The starting design was a 92-residue minibinder with three helices, and it had no well-defined position on its target, the Streptomyces type VII secretion system (Wss) protein ESAT-6. All structures and binding effects described here were computed rather than measured, and may be mistaken.

Target sequence: MTHSDGDHFGNITGNLFSRVQNATGGDVYVGAPTQDPTALELQRLIAELQQLLTQYATVLPDADGLRDDTEQLGAQLQRDRPNPSVVRGLLDSLTAGAGSVTAVLTAVRSLASFVSGLL

Starting binder sequence: KEKEKEKAELLKKRRKLRNKAIDLFEDLLAKLGKDGDGEDIEDKIPPDELNDLFDKVFKKLDEYVEEEKSDEDIIKELIDEFKDFLEKIKKS

Backbone model:
Amino acid sequence: MTHSDGDHFGNITGNLFSRVQNATGGDVYVGAPTQDPTALELQRLIAELQQLLTQYATVLPDADGLRDDTEQLGAQLQRDRPNPSVVRGLLDSLTAGAGSVTAVLTAVRSLASFVSGLL
Amino acid sequence: KEKEKEKAELLKKRRKLRNKAIDLFEDLLAKLGKDGDGEDIEDKIPPDELNDLFDKVFKKLDEYVEEEKSDEDIIKELIDEFKDFLEKIKKS
């Protein structure tokens, strides 16, 4: 009964990477009727934050944790009924973890402002 | 210097526990998602009650981290809290 450890991590990461790998050269295909502009903007903001978390990983106290928070936030916002308290908790965690790293904090605040308009 | 490192470790533990609580609730929902008449139990949860549940849970997690409670005790209490909540939703 060792599947639970590998399956949990693999499922979450695999699903996210599978969708990203579908694009030509990593870009999202524009113009499809099923691609909501709000979802595309959310994807862009999350991808930008993930890139910054990687770029500033050596000066962030817990860059891996912040990447996990960002993935959880994205998953929560893709649900039919996002939990506002969970979303707020994740955004608060991202803000606290960004600390004084201005580029990361700015990206978190942009994401929080966008998300506030959705809820 | 040492206080800043201790603060960072506490924030890391709080973040880990918050993420685990979210995952745990989602796992419990998935197990119960087709209960009853095939309706999603998530659709039966009033948004206000879900919000109150997680506000309470996150407050408890902050208290547990400050009290240095063991991760196992924390997880057990989270499971009990979530199960009690979902059982109330099923009865509604």

## Round 1: Phe58Gln

Phe58Gln put a polar amide in place of an aromatic ring in the binder's second helix, where no contacts could yet be assigned. The predicted effect was negligible. The binder remained unsettled, and the starting design stayed the running best.

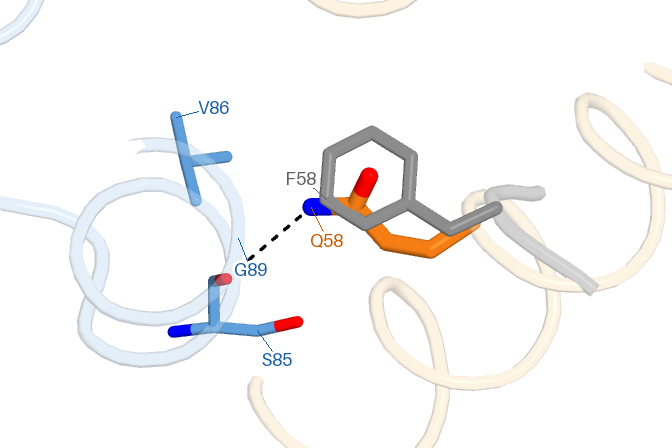
Phe58Gln, with the old side chain gray, the new one orange, and target Ser85, Val86 and Gly89 blue. Only one of the repeated predictions is pictured each time, with dashes for its possible hydrogen bonds; only those that persist from model to model count as bonds in the text.

## Round 2: Phe58Leu

Phe58Leu replaced the same ring with a smaller hydrophobic group. Predicted binding hardly moved, and the mutation was dropped. Without a defined interface, these two rounds said little about the ring's value.

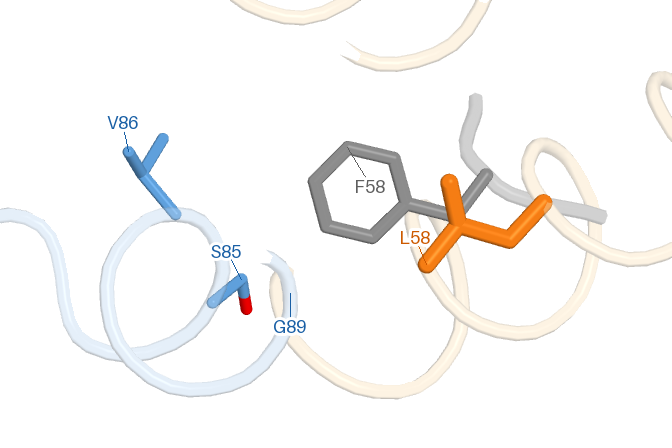
Phe58Leu near target Ser85, Val86 and Gly89.

## Round 3: Glu26Tyr

In the first helix, Glu26Tyr exchanged an acid with no assignable partner for an aromatic residue. The predicted effect was strongly positive, and the variant became the running best. The binder now docked in a defined way, with Tyr26 hydrogen-bonding to target Gln76 and lying against both Gln76 and Arg79. Tyrosine probably suited these long polar side chains because it offers both a flat packing surface and a hydroxyl.

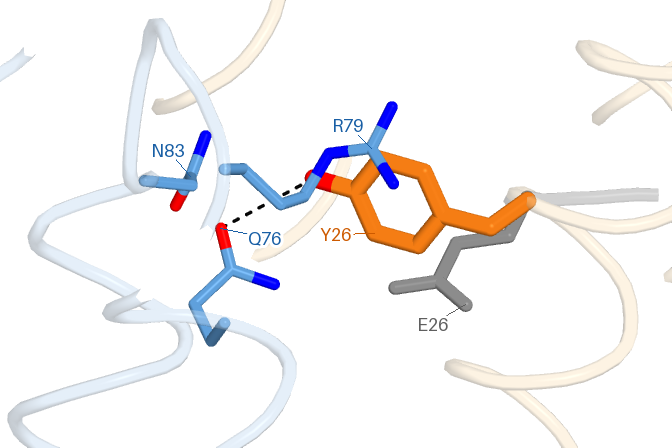
Glu26Tyr beside target Gln76, Arg79 and Asn83.

## Round 4: Asn51Asp

Asn51Asp placed a charge on a second-helix residue that hydrogen-bonded to target Asn83. It had a negative predicted effect and was discarded. The aspartate bonded instead to the side chain and backbone of target Ser85. Unlike an amide, a carboxylate cannot donate a hydrogen bond, which may have cost the link to Asn83.

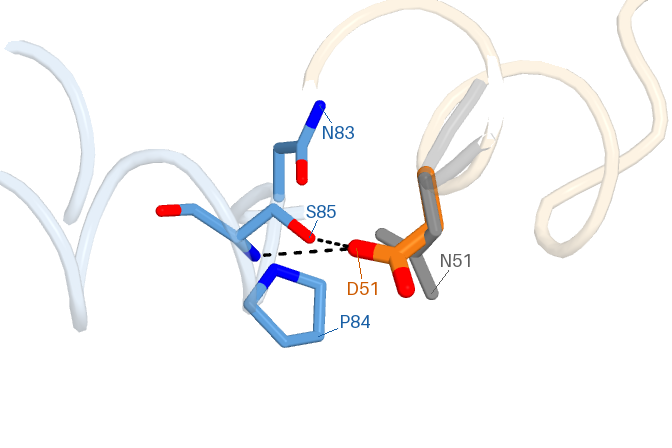
Asn51Asp with target Asn83, Pro84 and Ser85.

## Round 5: Phe54Asn

Phe54Asn substituted a small polar group for a second-helix ring resting on target Val86. The predicted effect was strongly negative, so Phe54 stayed. Asn54 touched target Ser85 instead, while binder Ile22, Asn51 and Asp55 lost their respective contacts with target Leu90, Asn83 and Ser85. Such scattered losses suggested that the ring helped seat both helices.

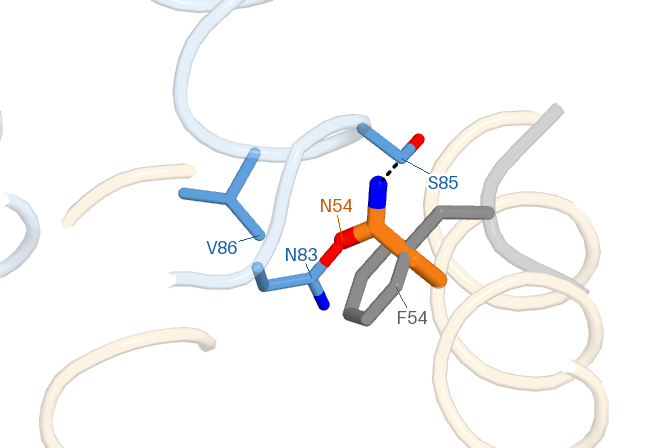
Phe54Asn near target Asn83, Ser85 and Val86.

## Round 6: Ala8Leu

Early in the first helix, Ala8Leu enlarged a residue that had no lasting contact with the target. The predicted effect was positive, and Leu8 joined the running best. It reached target Pro61, probably extending the interface with a little more buried nonpolar surface.

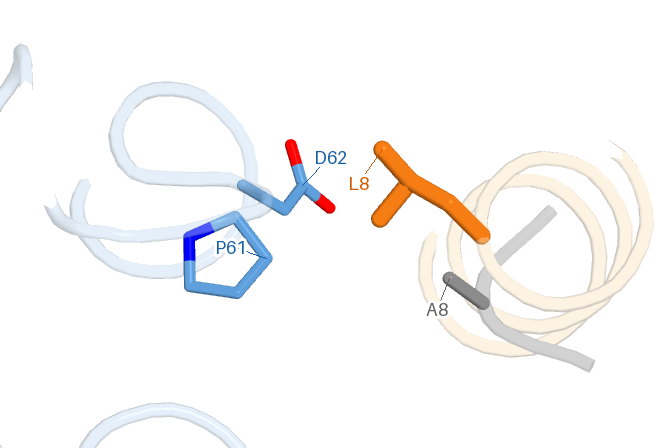
Ala8Leu beside target Pro61 and Asp62.

## Round 7: Asn19Ser/Tyr26Glu/Glu42Asn

Before these mutations, binder Asn19 hydrogen-bonded to target Asp69 and touched Gln72, Tyr26 engaged target Gln76 and Arg79, and loop residue Glu42 formed a salt bridge with that arginine. Together they had a strongly negative predicted effect and were rejected. The binder no longer docked reliably. Reversing round 3 was a plausible cause, although the other two mutations could have contributed.

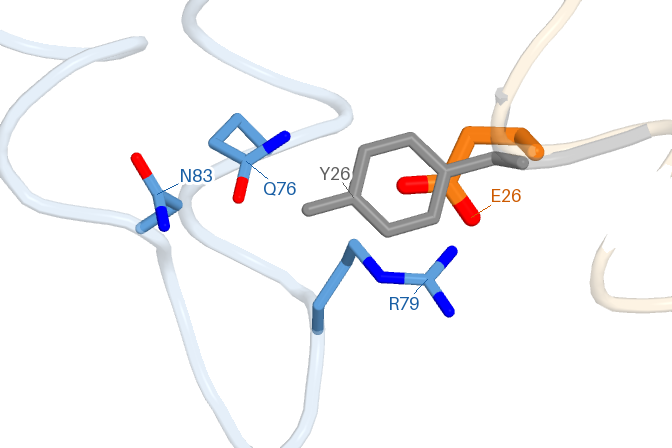
Tyr26Glu with target Gln76, Arg79 and Asn83, the variant superimposed on the earlier design's pose.

## Round 8: Lys12Glu/Arg15Tyr/Phe58Leu

Binder Lys12 lay against target Asp62, and Phe58 against target Val86. Binder Arg15 formed salt bridges with target Asp62 and Asp69, touched Gly65 and hydrogen-bonded to Ser93. Mutating all three was strongly negative for predicted binding, and the running best stood. No dependable binding position remained. Removing two positive charges and adding a negative one beside two aspartates probably hurt, but no single mutation could be blamed.

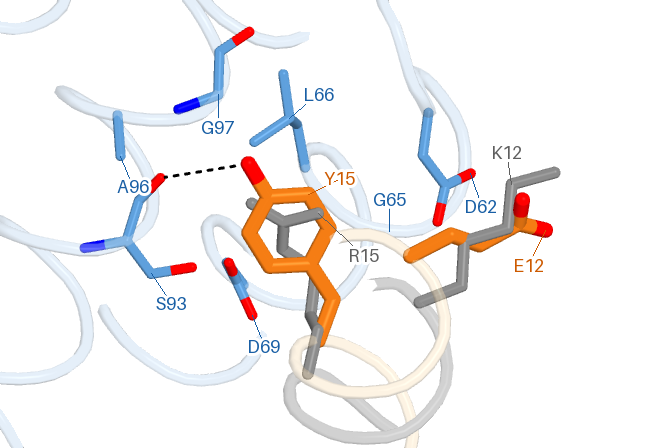
Arg15Tyr and Lys12Glu among target residues including Asp62, Gly65, Asp69 and Ser93.

## Round 9: Glu2Pro/Lys12Ile/Arg18Met

Binder Glu2, near the chain's start, had no steady partner, and Lys12 touched target Asp62. First-helix Arg18 paired with target Asp69, leaned on Leu90 and hydrogen-bonded to Ser93. The combined predicted effect was positive, and all three mutations entered the running best.

Pro2 stayed clear of the target, Ile12 kept the Asp62 contact, and Met18 nestled against target Gly89, Leu90 and Ser93. Binder Arg15 now reached target Leu66, and Glu42 and Ile45 gained backbone hydrogen bonds to target Arg81. Tyr26 stopped packing against target Gln76, and Asn51 lost its bond to target Asn83. Flexible, nonpolar methionine may have suited the glycine and leucine patch, though its contribution was not isolated.

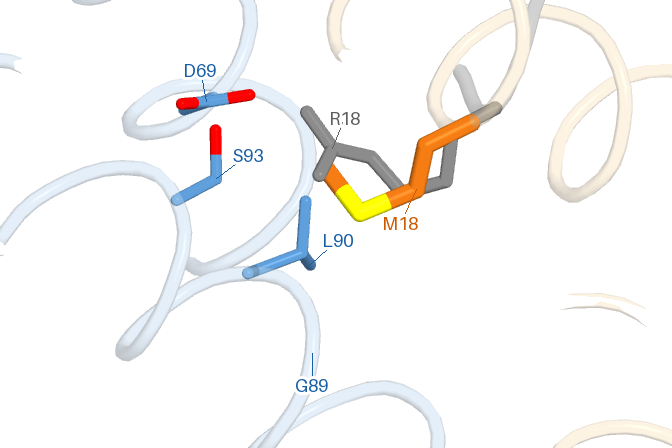
Arg18Met with target Asp69, Gly89, Leu90 and Ser93.

## Round 10: Asp27Glu/Asn51Asp/Asp55Ala

First-helix Asp27 had no regular target contact, while second-helix Asn51 and Asp55 both hydrogen-bonded to target Ser85. The predicted effect of mutating them was neutral, leaving the running best unchanged. Asp51 bonded to Ser85 and touched target Pro84, Ala55 only grazed Ser85, and several other contacts shifted. Asn51Asp may have been tolerated this time because the bond to target Asn83 was already gone.

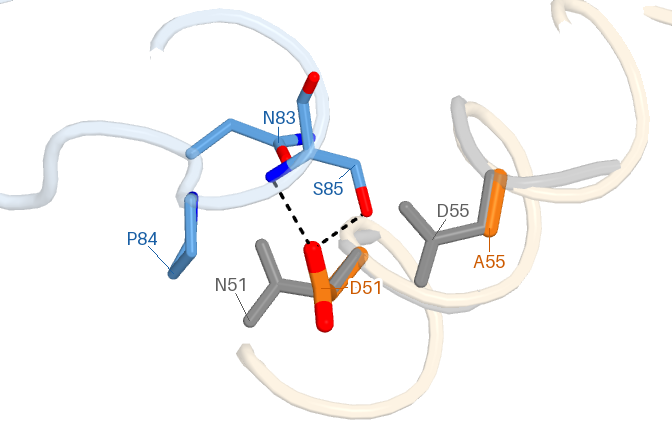
Asn51Asp and Asp55Ala with target Asn83, Pro84 and Ser85, the old binder superimposed on the new pose.

## Round 11: Met18Arg/Asn19Met/Phe54Ile

Binder Met18 covered the patch around target Leu90, Asn19 engaged target Asp68, Asp69 and Gln72, and Phe54 rested on target Val86. A large negative predicted effect ruled out this set of mutations. The binder lost its defined placement, perhaps because hydrophobic packing and polar pairing were disturbed at once.

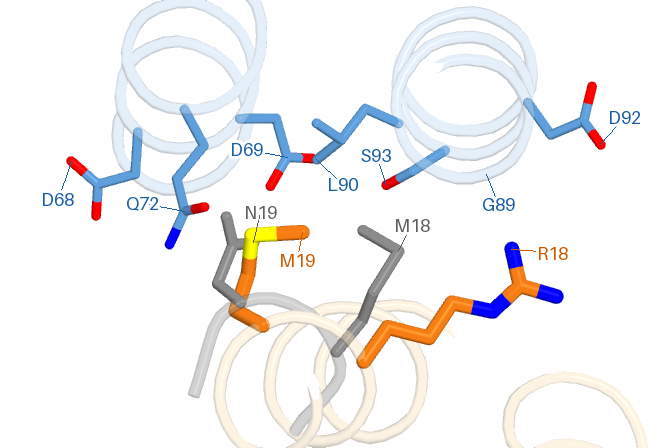
Asn19Met and Met18Arg among target residues including Asp68, Asp69, Gln72 and Leu90.

## Round 12: Asp55Ala

Asp55Ala, now alone, removed the carboxylate that hydrogen-bonded to target Ser85. Predicted binding was essentially unchanged, and Asp55 was retained. Alanine scarcely reached the serine, but binder Leu50 and Asn51 added contacts along target residues 83 to 85, which may have compensated.

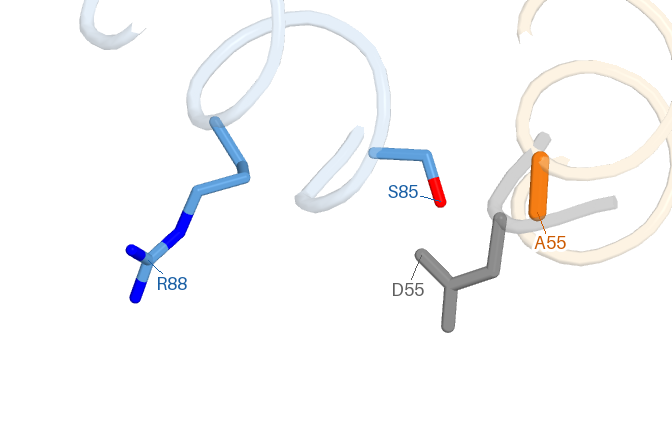
Asp55Ala near target Ser85 and Arg88.

## Round 13: Asp43Ala/Ile45Phe/Phe58Leu

In the binder's loop, Asp43 formed a salt bridge with target Arg81, and Ile45 made a backbone hydrogen bond to it. Phe58 covered target Val86 and Gly89. The predicted effect of the three mutations was strongly negative, and none was kept. Ala43 and Phe45 both made backbone bonds to Arg81, but the salt bridge was gone, and Leu58 merely brushed target Ser85 and Gly89. Lost charge pairing, lost packing or both could have been responsible.

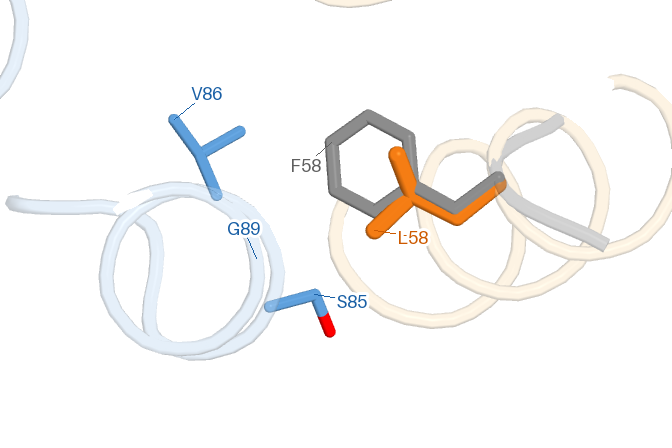
Phe58Leu beside target Ser85, Val86 and Gly89.

## Round 14: Arg14Tyr

Arg14Tyr changed a first-helix residue with no persistent target contact. It made no appreciable predicted difference and was set aside. Tyr14 found no partner either, although binder Phe58 lost contact with target Gly89.

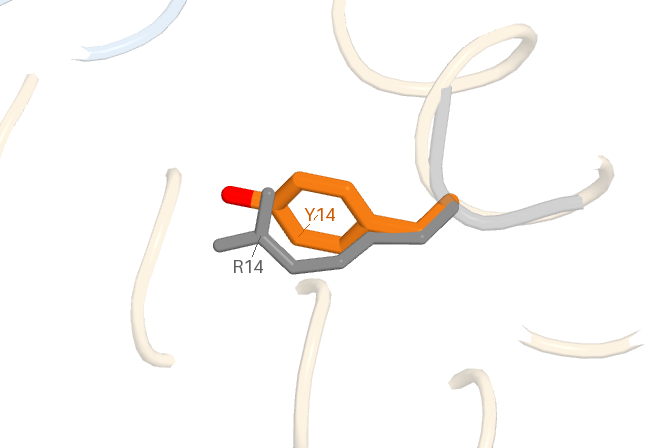
Arg14Tyr, with no target residue near enough to show.

## Round 15: Phe58Ala

Phe58Ala replaced the side chain lying over target Val86 and Gly89 with a methyl group. The predicted effect was large and negative, so the ring stayed. Ala58 made no stable contact, and binder Met18 also came away from target Gly89, Leu90 and Ser93. The ring apparently supported a hydrophobic cluster spanning both helices, a role that the undocked designs of rounds 1 and 2 could not reveal.

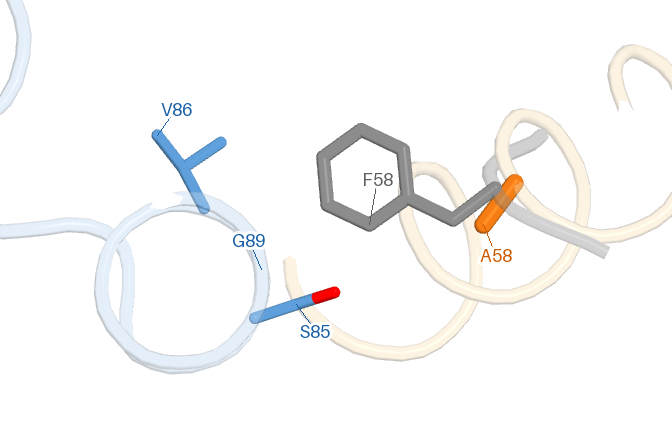
Phe58Ala with target Ser85, Val86 and Gly89.

## Round 16: Lys90Leu

In the binder's third helix, Lys90Leu removed a charge that had no steady partner on the target. The predicted effect was neutral, and the mutation was not adopted. The leucine also lay outside the interface, which probably explained the result.

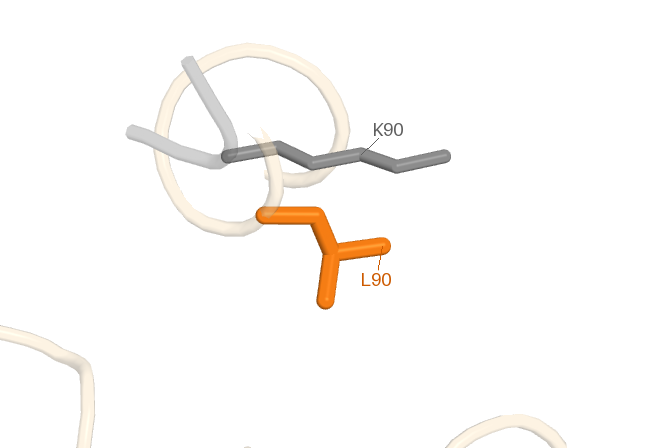
Binder mutation Lys90Leu, with no target residue close enough to draw.

## The final design and what the target wants

The overall best was the design from round 9, carrying Glu2Pro/Ala8Leu/Lys12Ile/Arg18Met/Glu26Tyr. Its predicted binding was far better than that of the starting design, and its interface was modelled with confidence.

Final binder sequence: KPKEKEKLELLIKRRKLMNKAIDLFYDLLAKLGKDGDGEDIEDKIPPDELNDLFDKVFKKLDEYVEEEKSDEDIIKELIDEFKDFLEKIKKS

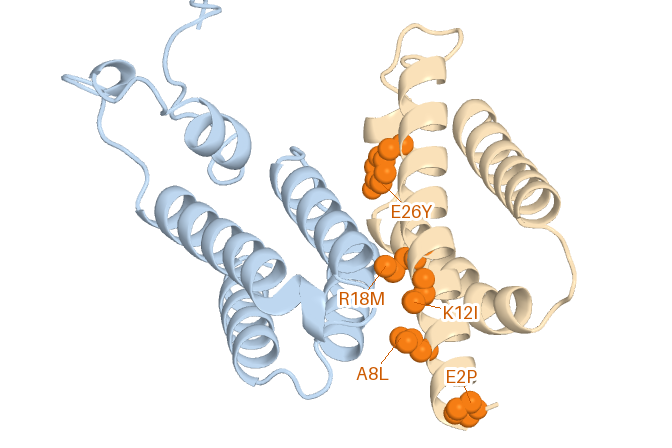
The final complex, with the target pale blue, the binder pale orange, and side chains that differ from the start as orange spheres.

The predictions favored a hydrophobic center, with binder Met18, Ile22, Phe54 and Phe58 covering target Val86, Gly89 and Leu90. They also favored tyrosine at binder position 26, against target Gln76 and Arg79, and leucine at position 8, against target Pro61. Single mutations supported the choices at positions 8, 26, 54 and 58.

Around this center, the models favored complementary polar groups: binder Arg15 between target Asp62 and Asp69, Asn19 bonding to target Asp69, and loop acids Glu42 and Asp43 facing target Arg79 and Arg81. These preferences, like that for Met18, rested on contacts and combined mutations, while Ile22 was never varied.

The changes to avoid, by these predictions, were shrinking either phenylalanine, placing glutamate at position 26, and stripping away the paired charges. The substitutions tried at binder positions 14, 27, 55 and 90 offered no predicted gain.